The target is a zinc finger CGNR domain-containing protein from Clostridium.

Target sequence: MDLICFDFINSKWYKEQDGIEPFTKQEWVNKFLITWNLATLPIAEQEDLNELINLRDLLVSIVEHIQERGSISREHIVELNNFMSKTPVYRKIQVYEKQLVLDYECSFYNWKHVINRILGSFAELICNHSIDNIKVCENSSCRFVFYDSSKNHSKRWCCDTCRNLIKVRNFRAKHKEKFK

Starting minibinder: QEPERLLFVAFQEFMRQMRELREEFRRGEVDEAQFEREREEIRQQFLRSRQAIFDEYGGEEEYGHYYDFVLQ

A model of the two together, with the target as the first chain:
């Protein structure tokens, strides 16, 4: 399940590689925005950049708490609601393909709109899906957060590449010659 | 961005295994012939992983030369 909130949380991986915040890199930002069908934006100014970083830190801490405790704390819910209160949405009836749709619009067209999309994605995830299926890739060089949609909910790695790298790790040990 | 990230992850596994093999050699747990044999296995493992990433996610034209120094 591909979600903007996971891609946002997983942006921390790029910062961990070189110590440079990915949201300050125009090329990285452009790819992120295009992936989620969001309008091109210039690099966020300090206030919005701080909000992005603070939100990512919050979402990371929530995922860590889920991994450790299997739940979301009341404090985390309060913090999420505080973020959401900064980008209110308005109800609107829209016509889409001959049908009436109740839609929710954000009045912002800048980085606050992007923050609202991320928050909405994460809120939908934790409210309407099993938080037990929010997992962290067991490949230590990866650690991407993903949703386990597998039948048995037993997926340990974010993708086959990460799984295969770990599976072959033990090849040398298994085929090592025994002493004579 | 997916091929680039996965190539880095594969390269990190190559480096981890090489580090481990060099320590085994330093401690005398493998001899020179075994060290060379396992070094080649580790190289080939990375090359197979790189090709599998390209086969699944594309990006060989853009990233095909990433980490070529492992061939040397």
């Amino acid at each position: 399940m591909d979600l903007i909130c996971f891609d946002f949380i997983n942006s921390k991986w790029y910062k961990e590689q070189d110590g440079i915040e990915p949201f300050t890199k125009q090329e990285w930002v452009n790819k992120f925005l295009i992936t989620w069908n969001l309008a091109t934006l210039p690099i966020a100014e300090q206030e919005d950049l701080n909000e992005l970083i603070n939100l990512r830190d919050l979402l990371v801490s929530i995922v860590e708490h889920i991994q450790e405790r299997g739940s979301i704390s009341r404090e985390h819910i309060v913090e999420l609601n505080n973020f959401m209160s900064k980008t209110p949405v308005y109800r609107k009836i829209q016509v889409y393909e001959k049908q009436l749709v109740l839609d929710y619009e954000c009045s912002f067209y800048n980085w606050k709109h992007v923050i609202n999309r991320i928050l909405g994605s994460f809120a939908e995830l934790i409210c309407n899906h099993s938080i037990d299926n929010i997992k962290v890739c067991e490949n230590s060089s990866c650690r991407f957060v993903f949703y386990d949609s597998s039948k048995n909910h037993s997926k340990r790695w974010c993708c086959d590449t990460c799984r295969n790298l770990i599976k072959v790790r033990n090849f040398r040990a298994k085929h090592k010659e025994k002493f004579k | 961005q997916e091929p680039e990230r996965l190539l880095f992850v594969a390269f990190q596994e190559f480096m981890r295994q090489m580090r481990e093999l060099r320590e085994e050699f330093r401690r005398g747990e493998v001899d020179e012939a075994q060290f060379e044999r396992e070094r080649e296995e580790i190289r080939q493992q990375f090359l197979r992983s790189r090709q599998a990433i390209f086969d699944e996610y594309g990006g060989e034209e853009e990233y095909g030369h990433y980490y070529d120094f492992v061939l040397q």

All structures and outcomes here were predicted by computer, and none has been tested experimentally.

The first variant, E20Q/E38F, replaced a glutamate on each of binder helices 1 and 2, both salt-bridged to target Arg172. Swapping these in left a weaker predicted binder, with no reliable placement on the target. Removing both acidic partners of that arginine probably hurt.

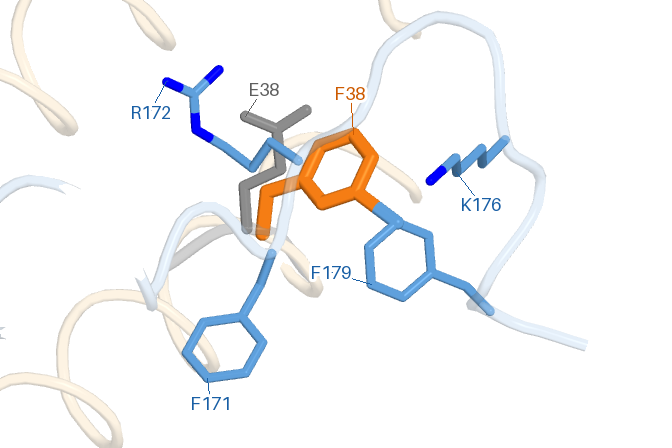
E38F near target Arg172 and Lys176, with the old side chain gray, the new one orange and target residues blue. In every panel, a dashed line is a polar contact in that particular model; the text goes by what most predictions agree on, which may be fewer bonds.

Q1N/E41Q shortened the binder's N-terminal glutamine, which hydrogen-bonded to target Trp28 and lay against Lys31, and neutralized a glutamate that grazed target Phe171. Predicted binding moved downward, and the docking was uncertain. Asparagine may have lacked the reach for those contacts.

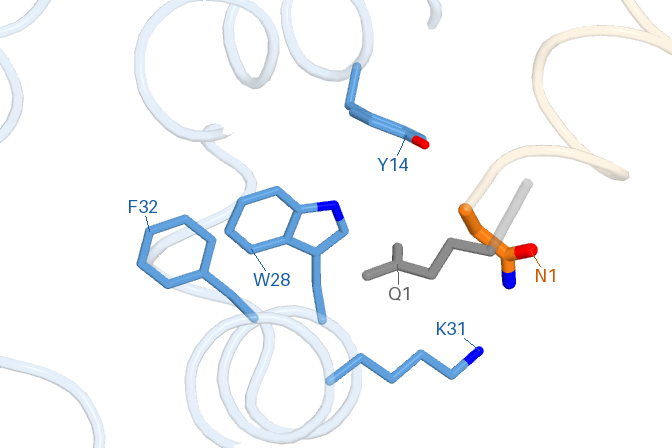
Q1N beside target Trp28 and Lys31.

In L6D/I42L, the original leucine rested on target Cys159 and Thr161, and the isoleucine on Arg172. The modelled complex appeared less stable than with the parent sequence and had no clear arrangement. Burying a charge in place of leucine seems the likelier cause.

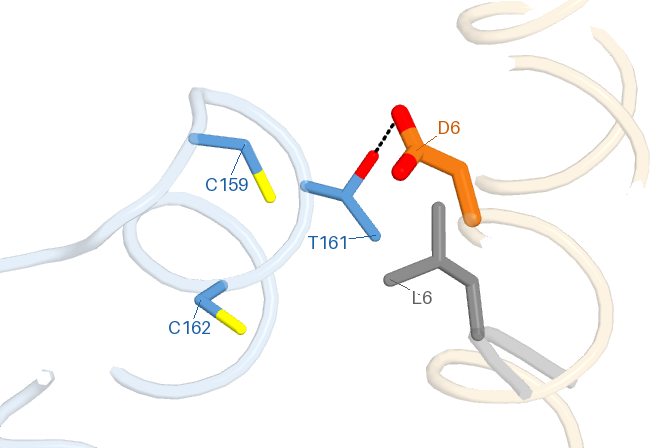
L6D with target Cys159, Thr161 and Cys162.

A10H enlarged a helix 1 alanine that sat against target Leu165. This gave a weaker predicted binder that could not be placed confidently. Histidine was probably too bulky or polar for that spot.

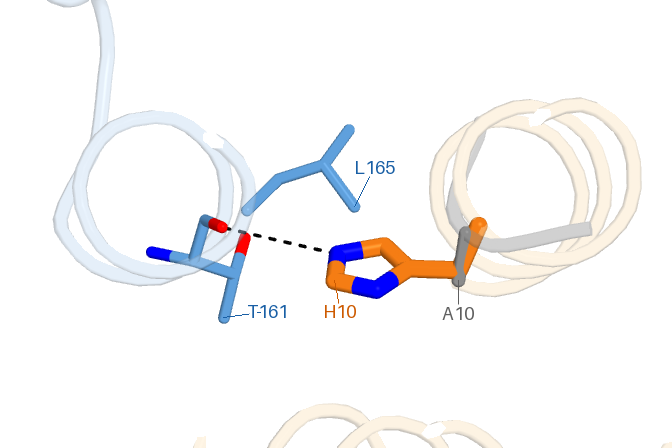
A10H beside target Thr161 and Leu165.

Q12R changed a helix 1 glutamine touching target Ser141. Predicted binding rose, and this became the parent sequence. Binder Arg12 kept that contact, packed against target Trp13 and formed a salt bridge with Glu16. Its length and positive charge likely suited an aromatic ring with an acid nearby.

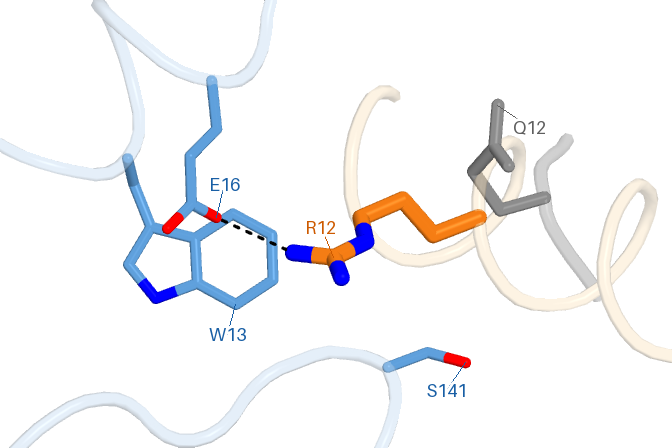
Q12R among target Trp13, Glu16 and Ser141.

R5E/F8Y altered binder Arg5, which lay on target Phe144, and binder Phe8, which contacted target Trp13, Glu16 and Gln17. The modelled complex appeared far less stable, with no dependable geometry. Either the charge reversal or the added hydroxyl could have been responsible.

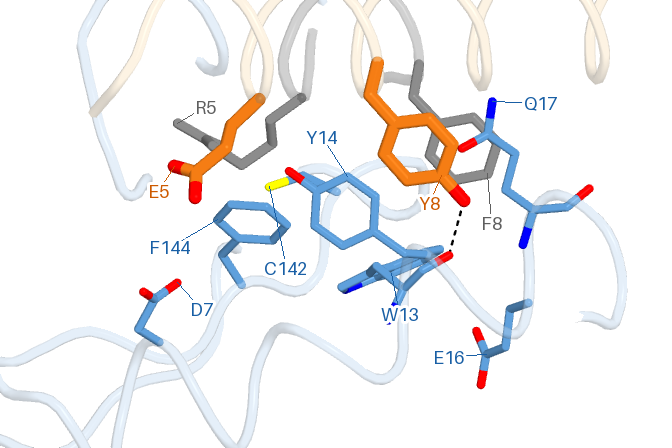
R5E/F8Y near target Trp13, Glu16, Gln17 and Phe144.

R5V/R12I/E24W replaced the arginine on target Phe144, the arginine paired with target Glu16, and a glutamate bridging target Arg172 and Lys176. The swap left a much weaker predicted binder with no trustworthy placement, plausibly because hydrophobic side chains could not maintain those salt bridges.

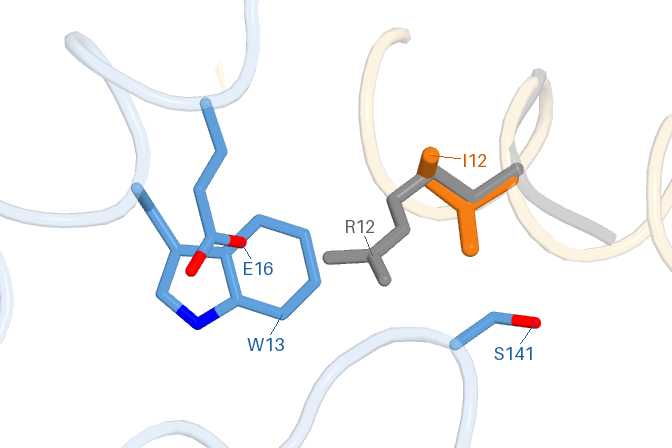
R12I overlaid on the parent sequence's pose, with target Trp13, Glu16 and Ser141.

In E2T/V9A/Q45N, binder Glu2 had no lasting contact, the valine nestled against target Ser141, Cys142 and Leu165, and the glutamine met target Val168. Predicted binding fell sharply, and the docking was unresolved. Shortening the two contacting side chains may have left gaps.

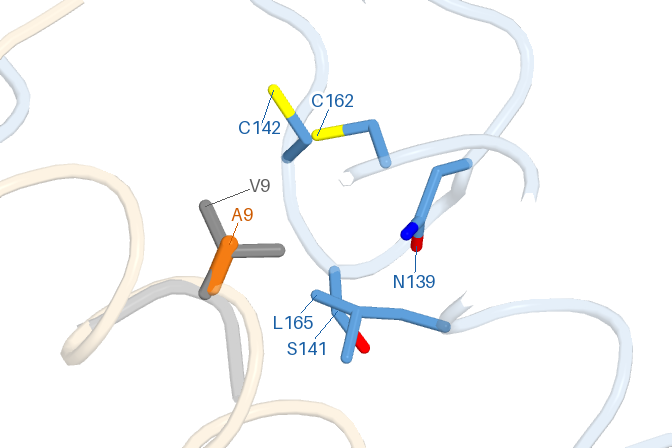
V9A overlaid on the parent sequence's pose, with target Ser141, Cys142 and Leu165.

E13Q neutralized a helix 1 glutamate that hydrogen-bonded to target Ser141 and formed a salt bridge with Arg169. The modelled complex appeared far less stable and lacked a reliable arrangement. Glutamine, uncharged but still polar, presumably gave up the ion pair while offering little in exchange.

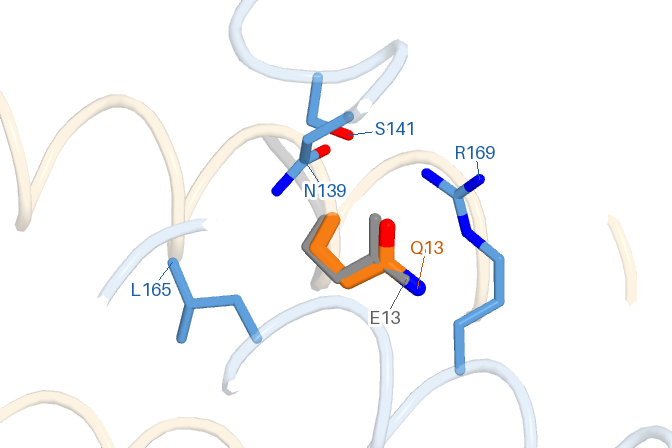
E13Q overlaid on the parent sequence's pose, with target Ser141 and Arg169.

F8N/E13Y/Y57L changed that same glutamate, the phenylalanine on target Trp13, and a helix 2 tyrosine hydrogen-bonded to target Thr161. These left a far weaker predicted binder whose position was uncertain. Lost aromatic packing at position 8 or crowding at 13 could explain it.

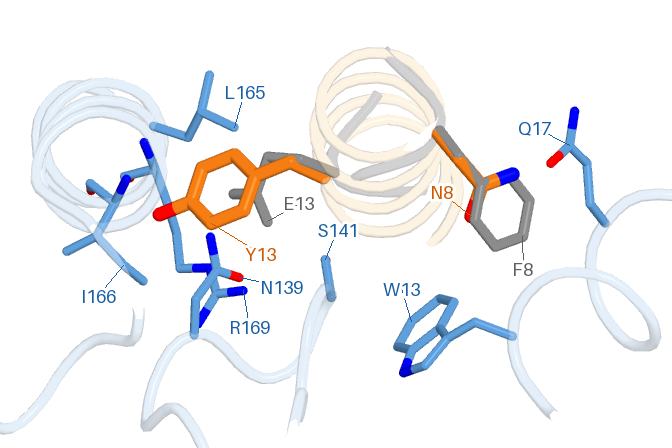
F8N/E13Y overlaid on the parent sequence's pose, with target Trp13, Gln17, Leu165 and Arg169.

R5E/L21F reversed the charge of the arginine on target Phe144 and enlarged a leucine that only brushed target Arg172. Predicted binding dropped steeply, with no clear docking. Both variants containing R5E fared badly, suggesting that an acid was unwelcome there, although it was never tested alone.

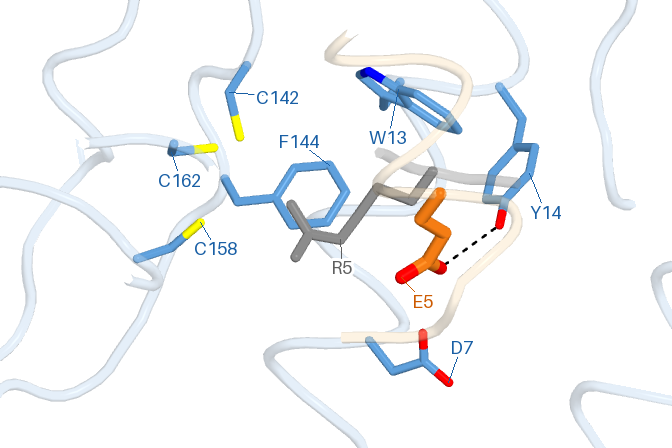
R5E near target Asp7, Trp13 and Phe144.

Q44E/R48E/Y66K changed two helix 2 residues without persistent target contacts and a loop tyrosine that skimmed target Gln17. The modelled complex appeared more stable, so all three mutations joined the parent sequence. The new glutamates also lacked steady contacts, and the lysine merely skimmed the same glutamine, leaving the gain unexplained.

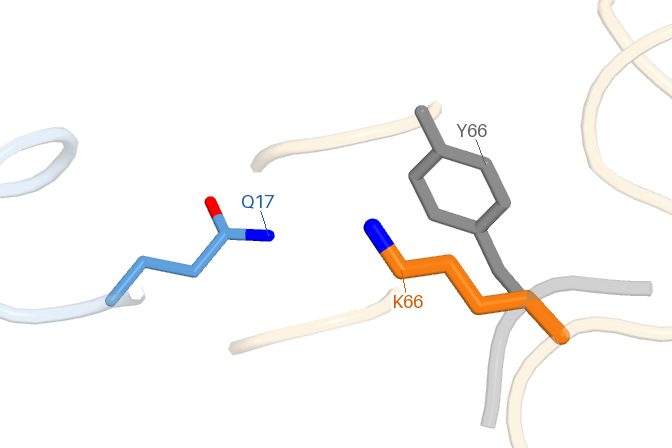
Y66K beside target Gln17.

R5Q/I42A replaced the arginine on target Phe144 and trimmed the isoleucine on target Arg172. The swap gave a weaker predicted binder. Binder Gln5 stayed on target Phe144 and added a hydrogen bond to Tyr14, but binder Ala42 lost touch with the target, and the salt bridge from binder Glu13 to target Arg169 disappeared. Those losses may have outweighed the new bond.

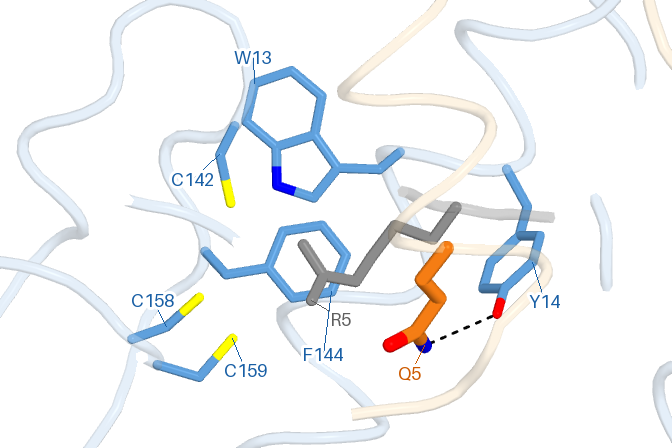
R5Q with target Tyr14 and Phe144.

E13M/A52I replaced the glutamate bonded to target Ser141 and Arg169, along with a helix 2 alanine that had no regular contact. Predicted binding moved upward, and both mutations were carried forward. Binder Met13 packed against target Leu165 and Ile166, while binder Ile52 just reached target Thr161 and Val168. Binder Arg16 also gained a hydrogen bond to target Ser140. Flexible, nonpolar methionine probably repaid the lost salt bridge with packing that glutamine could not supply, though its effect cannot be separated from that of A52I.

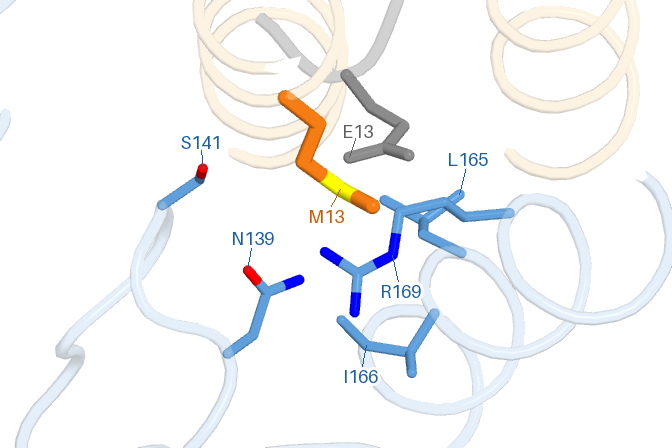
E13M among target Ser141, Leu165, Ile166 and Arg169.

In Q17R/Q34M/K66G, binder Gln17 had rested on target Arg169, binder Gln34 had no steady partner, and binder Lys66 grazed the target's own Gln17. The modelled complex appeared less stable. The new arginine made only glancing contact with target Leu165 and Val168, and neither the methionine nor the glycine engaged the target. Repulsion from target Arg169 may have contributed.

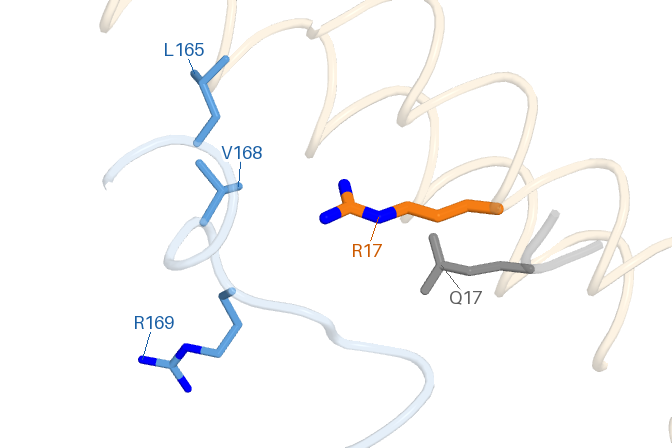
Q17R near target Leu165, Val168 and Arg169.

E48V changed a helix 2 glutamate that by now lay against target Val168. This left a binder predicted to be about as good as the parent sequence, and the mutation was not kept. Valine touched the same residue, suggesting that this contact did not depend on charge.

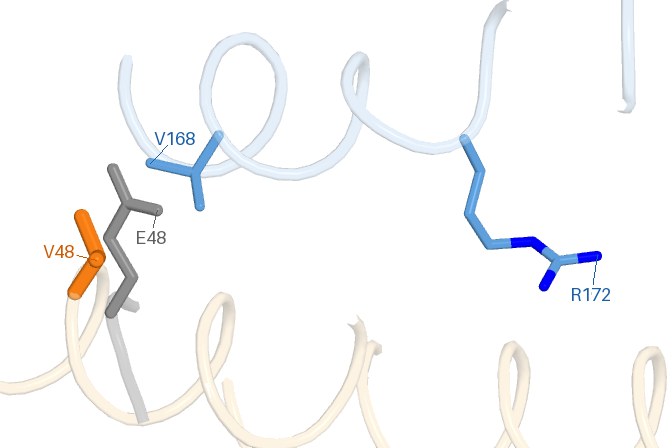
E48V beside target Val168 and Arg172.

I53V/Y57E altered a helix 2 isoleucine on target Leu165 and the tyrosine on target Thr161. Predicted binding rose, and both mutations were kept. Binder Val53 preserved the leucine contact, while binder Glu57 both touched and hydrogen-bonded to target Thr161. Nearby, binder Glu56 gained hydrogen bonds to target Thr161 and Asn164, and binder Ile52 settled onto target Leu165. Together, the smaller side chains may have let helix 2 sit more snugly.

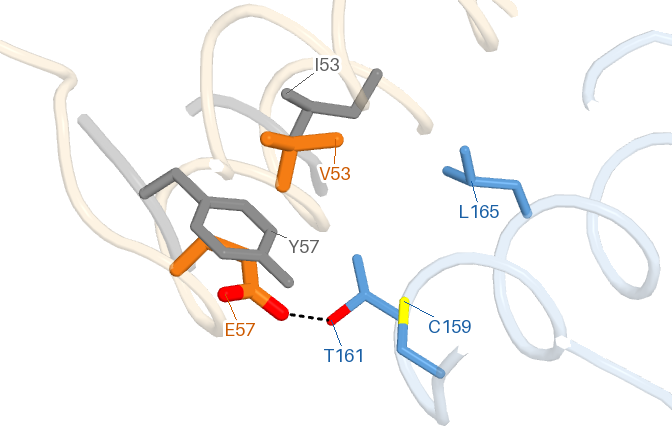
I53V/Y57E with target Cys159, Thr161 and Leu165.

That variant was the best overall, carrying Q12R/E13M/Q44E/R48E/A52I/I53V/Y57E/Y66K. It was predicted to bind far better than the starting design, with a confidently modelled interface.

Final sequence: QEPERLLFVAFRMFMRQMRELREEFRRGEVDEAQFEREREEIREQFLESRQIVFDEEGGEEEYGHKYDFVLQ

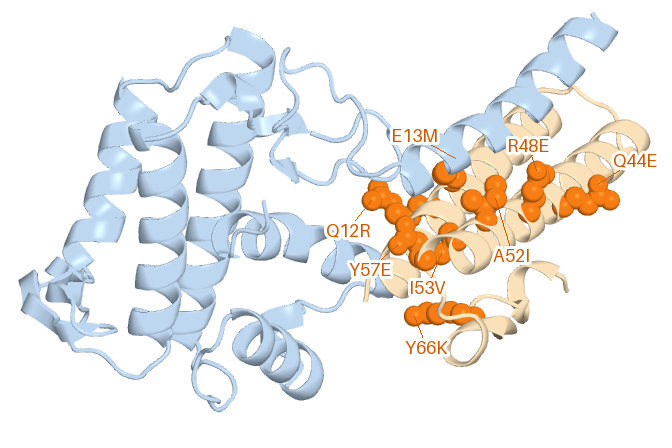
The whole final complex, with the target pale blue, the binder pale orange and side chains that differ from the start as orange spheres.

For this target, the predictions favored a nonpolar face on binder helix 1: Leu6 against target Cys159, Thr161 and Cys162, Phe8 against target Trp13, Val9 against target Cys142 and Leu165, and Met13 against target Leu165 and Ile166. Around that face they favored complementary charges, with binder Arg12, Glu24 and Glu38 paired with target Glu16, Lys176 and Arg172, respectively. Q12R was the only gain traced to a single mutation. Binder Arg5 added packing on target Phe144, and binder Arg16 a hydrogen bond to target Ser140.

On helix 2, the preferred design put Ile42 and Gln45 against target Arg172, branched hydrophobic residues at 52 and 53 against target Leu165, and hydrogen-bonding glutamates at 56 and 57 by target Thr161.

The predictions disfavored histidine at binder position 10 and glutamine at 13. Less certainly, since these changes came with other mutations, they also argued against acids at 5 or 6, arginine at 17, replacing Phe8, shortening the side chains at 9, 42 or 45, and removing the acids that face target Arg172 and Lys176.